User: How can a small protein grip a site that mixes strand edges in need of hydrogen bonds, greasy side chains in need of cover, and scattered charges? The target is a tectonin domain-containing protein from Actinomycetes, possibly a single domain of it.

Target: MAHWKKISGGLSGISVGSRSNVWGINPAGSIYRFTNDDATPWHNVPGTATDISAAADGTVWAVNASHEIFRYTGDQP

Starting 78-residue minibinder: NLPGFEKIAKLDSLEAAKEFIREKTGSESVPVDGDIWLVDPSDLEEFRRELRKAKKSGENVLILYMEGDEMKAFRFRR

The predicted pose of the binder on its target:
């Protein structure tokens, strides 16, 4: 059994709030959330952002290139 | 538009907007310029040794691990 695993990438930034609240952004601004699934470790979420921040309580915030601030309203992980 | 998100505000600069979400979450994104590894905390020391054995010096590696209830990110240069 592997004690560690490589997560497929292409991301330019990652924000870690908790085990179930990990989000990433690639250089094009595409948004991903970590699935903790070996086959599909990242799930693409529609939209674009310049930065994303995930909190330990499950909240997620994003900013775009127009300086607009967004809060995630979807299902909590 | 950003489906699944609610627009909360628009600020005067990108840096102000980033500071806003950093204050709301207590975190901000960590830059990624190499491999990302998920490592069990009990294996961190062994993992670091294995990275050095692989003879890939100078490469940045991002390590994700659980510390208590938090998942942490740590950048490591081989």
């Amino acid at each position: 059994m592997a004690h560690w695993k490589k997560i497929s990438g292409g991301l330019s930034g990652i924000s870690v709030g908790s085990r179930s609240n990990v989000w990433g952004i690639n250089p094009a601004g595409s948004i991903y959330r970590f699935t903790n699934d070996d086959a599909t470790p990242w799930h693409n979420v529609p939209g674009t952002a310049t930065d994303i921040s995930a909190a330990a309580d499950g909240t997620v915030w994003a900013v775009n290139a127009s300086h607009e601030i967004f809060r995630y309203t979807g299902d909590q992980p | 538009n950003l489906p699944g998100f609610e627009k909360i505000a628009k600020l005067d600069s990108l840096e102000a907007a980033k500071e806003f979400i950093r204050e709301k979450t207590g975190s901000e994104s960590v830059p990624v310029d190499g491999d990302i590894w998920l490592v069990d905390p009990s294996d961190l020391e062994e993992f670091r040794r294995e990275l050095r054995k692989a003879k890939k010096s100078g490469e940045n590696v991002l390590i994700l691990y659980m510390e208590g209830d938090e998942m942490k990110a740590f950048r490591f240069r081989r």

Reply: The starting binder pairs its first strand with target I69 and R71, and its second with target K5 and I7. Its first helix covers target W61 and V63, and its second meets target W4. All structures and binding outcomes here come from prediction, and none is measured.

User: Each round changes the baseline, the best design so far. How does M66E/M71V look for binding?

Reply: Unremarkable, with predicted binding unchanged. Binder E66 adds a salt bridge to target R19, which methionine only rested against, and V71 still touches target V16 and R19. The pair brings no net benefit, so the baseline stays.

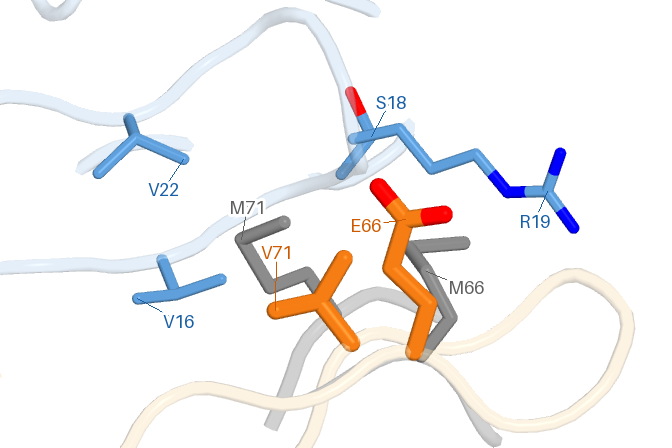
M71V and M66E beside target V16, S18 and R19, with old side chains gray, new ones orange and target residues blue. Throughout, dashed lines are the polar contacts of just the one model drawn; only those that persist from model to model count as bonds in the text.

User: State how L2M/S27N alters the interaction.

Reply: The predicted interaction is enhanced, and both changes carry forward. Binder N27 keeps serine's hydrogen bond to the target A54 backbone and adds bonds to target S15, V16 and S53. Binder M2 stays against target F70 but leaves T48. The amide's wider network may help, though neither change is tested alone.

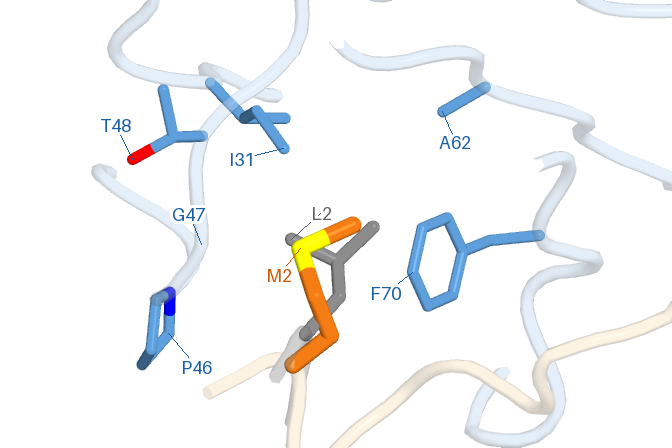
L2M among target I31, G47, T48 and F70.

User: Does L14I/F20L/E50F reduce binding?

Reply: No, predicted binding holds, and the baseline stays. In the binder's first helix, I14 gains target V63 and H67, while the smaller L20 loses target W61. Binder F50 meets target W4 as glutamate did. The gains and losses may cancel.

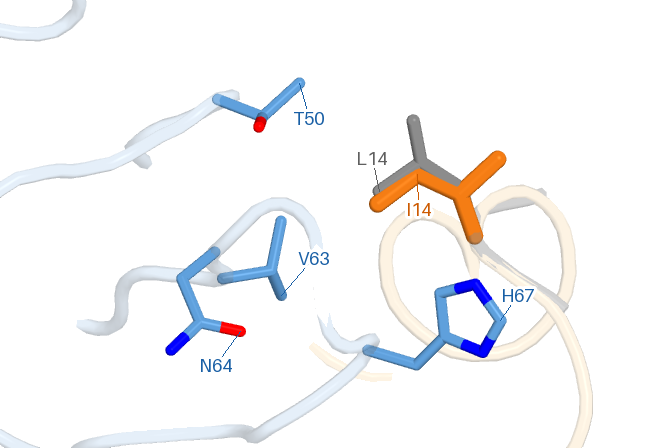
L14I near target T50, V63 and H67.

User: Is the D12A/E50D variant going to bind worse?

Reply: No, about equally in the prediction, so it is set aside. Binder loop position 12 goes from grazing target H67 to bonding with it through the backbone. The shorter D50 still reaches target W4, again suggesting a tolerant position.

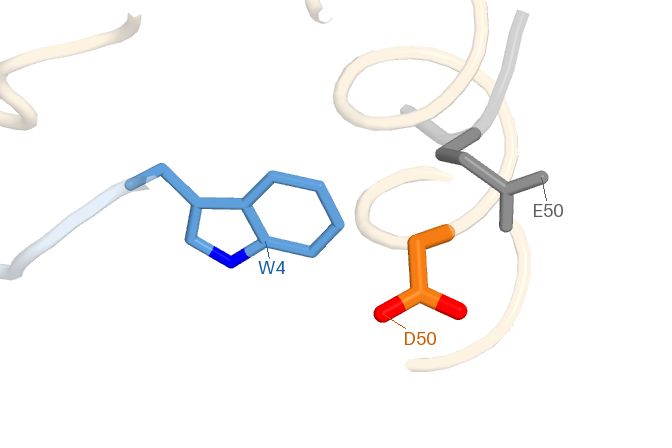
E50D beside target W4.

User: How does S13Y/A17N/F47Y look for binding?

Reply: Poor; predicted binding deteriorates, and the changes are dropped. Binder helix position 17 nestles against target V63, H67 and I69. Asparagine adds a bond to that histidine's backbone, but may be too large and polar for alanine's niche. Binder Y13 remains peripheral and Y47 keeps target W4, though either could contribute.

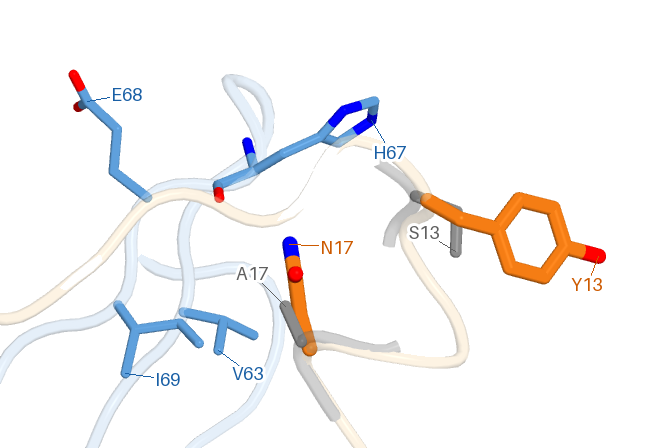
A17N and S13Y near target V63, H67 and I69.

User: What does G4D/S29Q/V30I do to the interaction?

Reply: It enhances the modelled interaction, and all three changes join the baseline. Binder D4 adds contact with target Y72 while keeping glycine's backbone bonds to target T73. Binder Q29 trades serine's bond to target D51 for one to the I52 backbone, and touches target G13. Binder I30 preserves backbone pairing with target I14. Longer side chains may let these loops fit more closely.

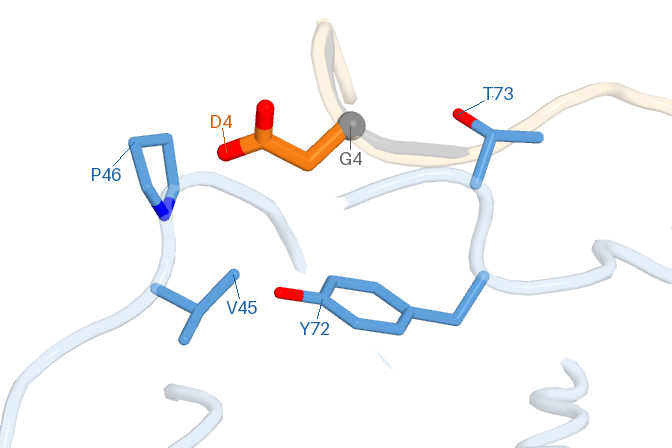
G4D beside target Y72 and T73.

User: Does D4E/V32T/I36V reduce binding?

Reply: Yes, it reduces predicted binding, so the baseline stands. Binder E4 gains a hydrogen bond to target Y72, and V36 gains target S8 and I14. However, T32 loses valine's contacts with target G13 and I14. Swapping a methyl for a hydroxyl in this greasy patch may outweigh the gains.

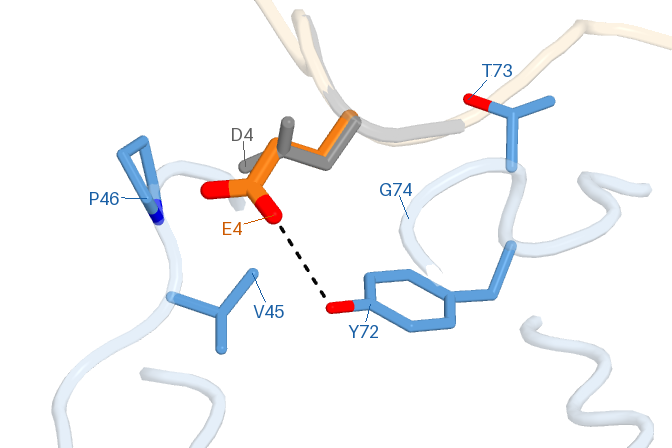
D4E near target V45, Y72 and T73.

User: Will L14H/V32E bind the target worse?

Reply: Yes, far worse by prediction, and it is discarded. Binder H14 exchanges leucine's contact with target H67 for a hydrogen bond to target D51. Binder E32 keeps its backbone bond to target S12 but loses L11 and G13. Placing charge in a nonpolar patch is plausibly costly, although the histidine may share the blame.

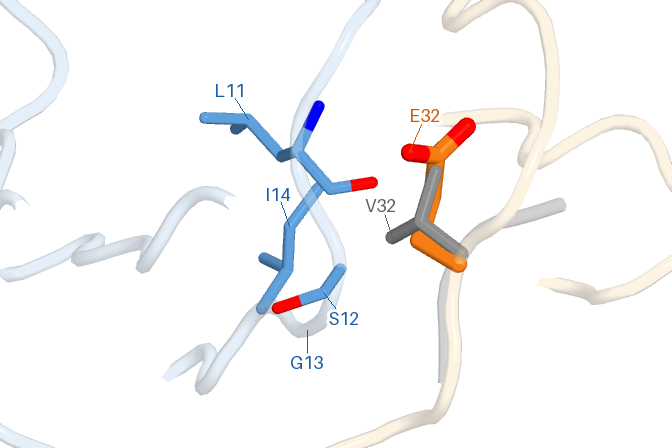
V32E beside target L11, S12, G13 and I14.

User: How does binding look with D4N/F20L?

Reply: Unchanged in the prediction, leaving the baseline in place. Binder N4 reproduces aspartate's contacts with target Y72 and T73, so the charge seems dispensable. Binder L20 again gives up target W61 and retains I69 without evident cost.

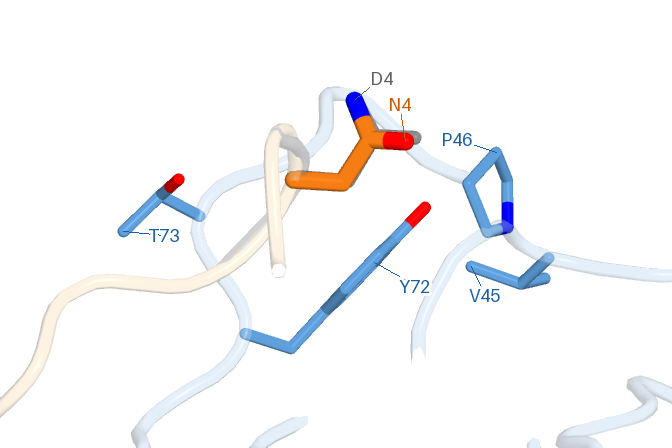
D4N near target Y72 and T73.

User: State how K24W/E28Q/M66Q alters the interaction.

Reply: It leaves the predicted interaction unaltered, and nothing carries forward. Binder W24 lies against target W61 as lysine did, Q28 remains at the fringe, and Q66 adds a hydrogen bond to target R19. Exposed polar bonds compete with water, which may limit their value.

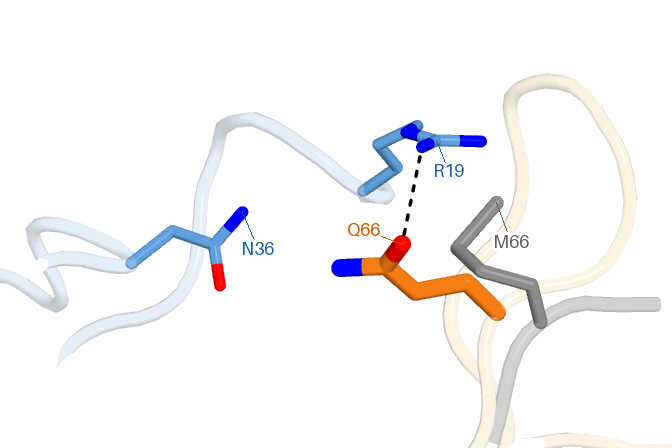
M66Q with target R19 and N36.

User: Does L11F/A17T weaken binding?

Reply: Yes, predicted binding falls, and the baseline stays. Binder F11 keeps target I69 but loses a backbone bond to H67. Binder T17 retains alanine's partners, yet nearby I21 loses target D51, I52 and A62. Extra bulk may nudge the helix away, which would also fit the result with A17N.

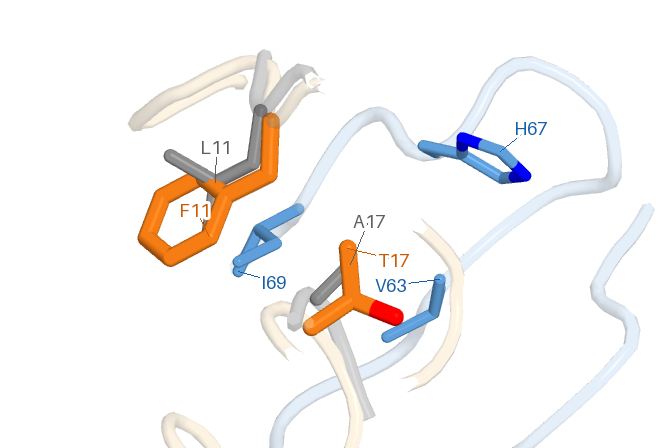
A17T and L11F against target V63, H67 and I69.

User: Is the I30Y/F47L variant going to bind worse?

Reply: No, it is expected to bind about equally, and is not kept. Binder Y30 makes the same backbone bond to target I14 as isoleucine, and L47 still meets target W4. Keeping those contacts may explain why both changes are tolerated.

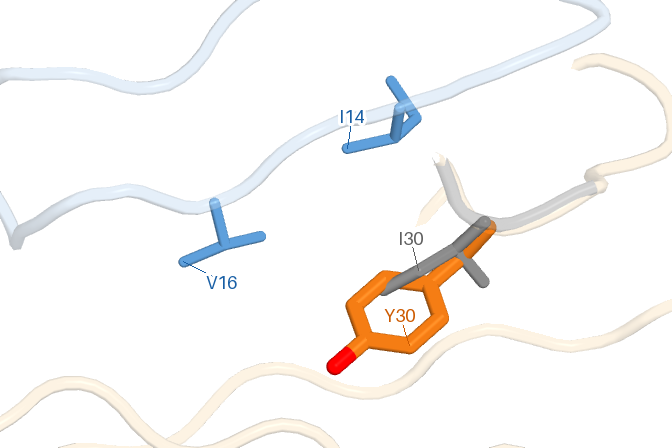
I30Y beside target I14 and V16.

User: How does F5Y/L38D look for binding?

Reply: Unremarkable, with modelled binding unchanged and the baseline retained. Binder Y5 keeps target F70, R71 and Y72 but loses I31. Binder D38 gives up leucine's packing against target K5, preserves the backbone pairing, and adds a salt bridge to target R19, which may compensate.

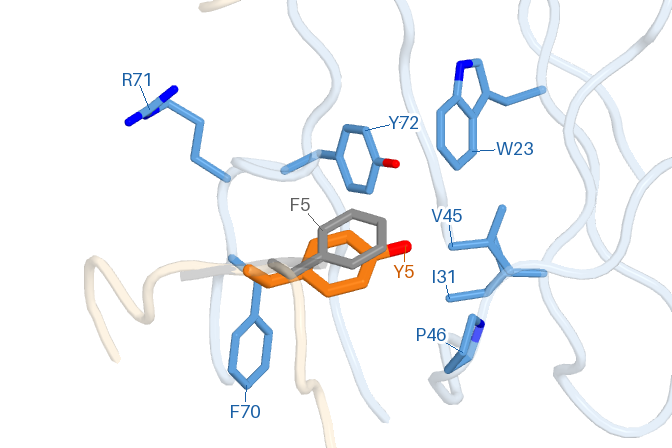
F5Y near target I31, F70, R71 and Y72.

User: What does I30V/M71V do to the interaction?

Reply: The predicted interaction is diminished, so neither change is kept. Binder V30 preserves the backbone bond to target I14, while V71 keeps target V16 but loses R19. Shorter reach may matter, but M71V is tolerated alongside M66E, where it still touches that arginine, so its effect may depend on context.

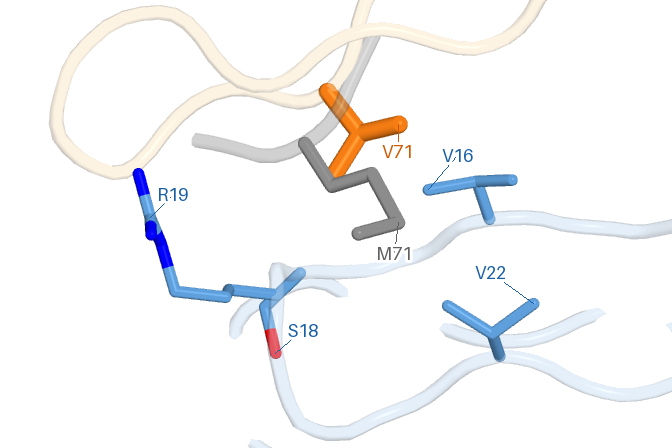
M71V near target V16, R19 and V22.

User: Does M2L/I8V reduce binding?

Reply: Yes, computed binding drops, and the baseline stands. Binder L2 touches target G47 and F70 just as methionine does. On the binder's first strand, V8 keeps target W61 and the I69 backbone bond but loses R71. Trimming isoleucine may loosen the packing, though that change is not isolated.

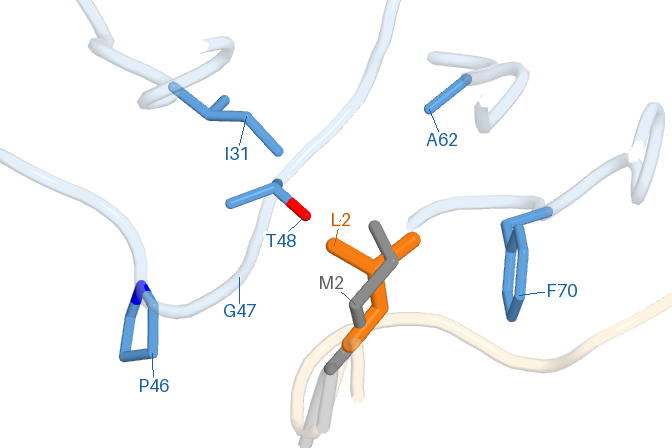
M2L beside target G47 and F70.

User: Will I8W/L11T bind the target worse?

Reply: Yes, far worse by prediction, and both changes are dropped. The binder shifts and its first strand slips register: T11 pairs with target I69 instead of H67, while W8 moves among target I31, F70 and Y72, the former partners of binder F5. Binder residues 2 to 4 lose contacts. Tryptophan may be too large for isoleucine's place.

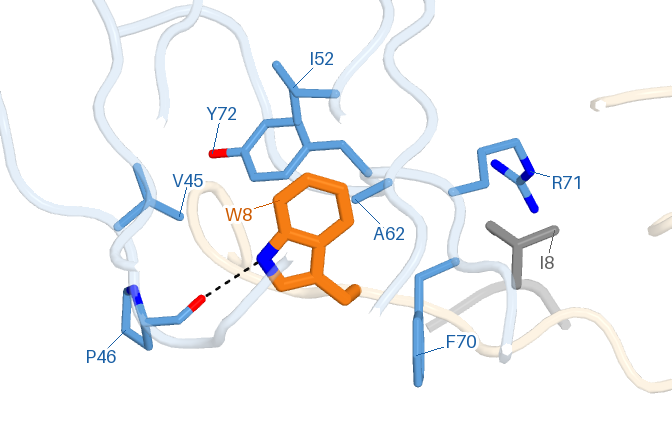
I8W near target F70, R71 and Y72, with the old binder laid onto the new pose.

User: How does D35E/M66P look for binding?

Reply: Promising: predicted binding improves, and this becomes the baseline. On the binder's second strand, E35 keeps aspartate's salt bridge to target K6. On the third, P66 touches target R19 as methionine did. The contacts do not explain the gain; better charge geometry or a stiffer backbone are possibilities.

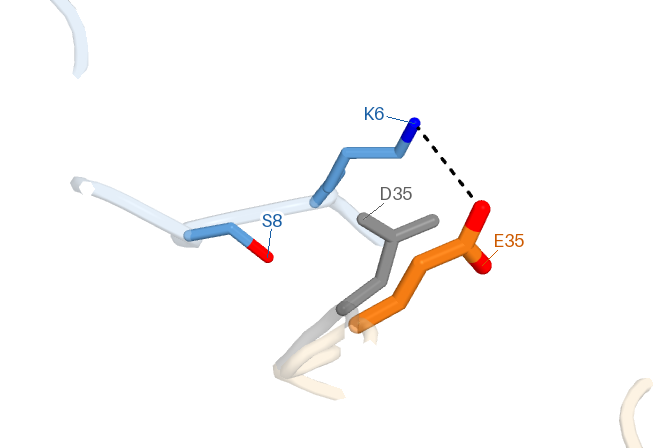
D35E beside target K6 and S8.

User: How does I36Y/M71V alter the interaction?

Reply: The predicted interaction is greatly diminished, so the pair is not adopted. Binder Y36 stays paired with target I7 and spreads onto L11, I14 and W42, while binder V32 loses target L11. Binder V71 loses target R19 and V22, and the neighboring loop loses a backbone bond to that arginine. Crowding by the ring and valine's short reach could both contribute.

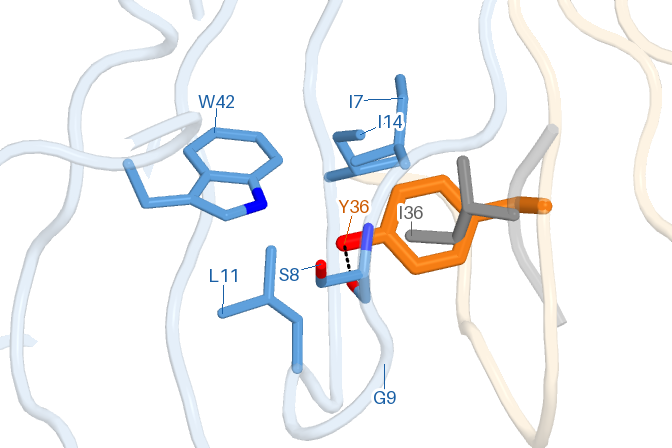
I36Y among target I7, L11, I14 and W42.

User: Which design comes out best overall?

Reply: The one carrying L2M/G4D/S27N/S29Q/V30I/D35E/M66P. It is predicted to bind far better than the start, with a confidently modelled interface.

Final sequence: NMPDFEKIAKLDSLEAAKEFIREKTGNEQIPVDGEIWLVDPSDLEEFRRELRKAKKSGENVLILYPEGDEMKAFRFRR

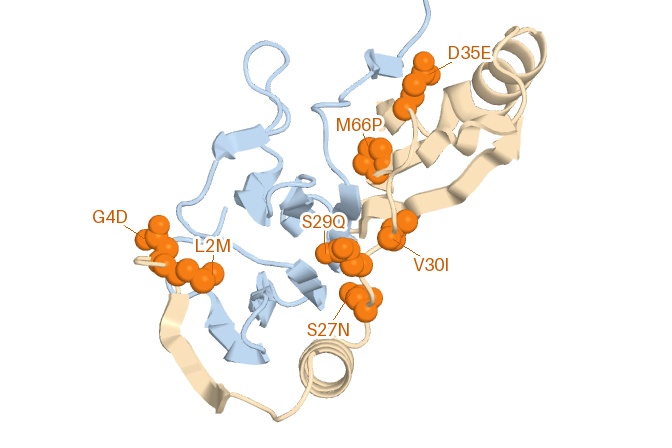
The final complex, with target pale blue, binder pale orange and side chains that differ from the start as orange spheres.

User: What does this target want from a binder?

Reply: The predictions favor backbone pairing along two strand edges: binder residues 6 to 11 with target H67, I69 and R71, and binder I36 and L38 with target I7 and K5. Binder E6, K7 and E35 supply complementary charges for target R71, E68 and K6.

They also favor closely fitted nonpolar side chains: an aromatic at binder position 5, isoleucine at 8, 21 and 36, leucine at 11, alanine at 17, valine at 32 and methionine at 71. The loop amides of binder N27 and Q29 reach the target backbone, while binder positions 20, 24 and 50 appear tolerant.

The predictions argue against polarity at binder position 32, extra bulk at 17, large rings at 8 or 36, and shortening at 8 or 71, although each warning is inferred from combined changes.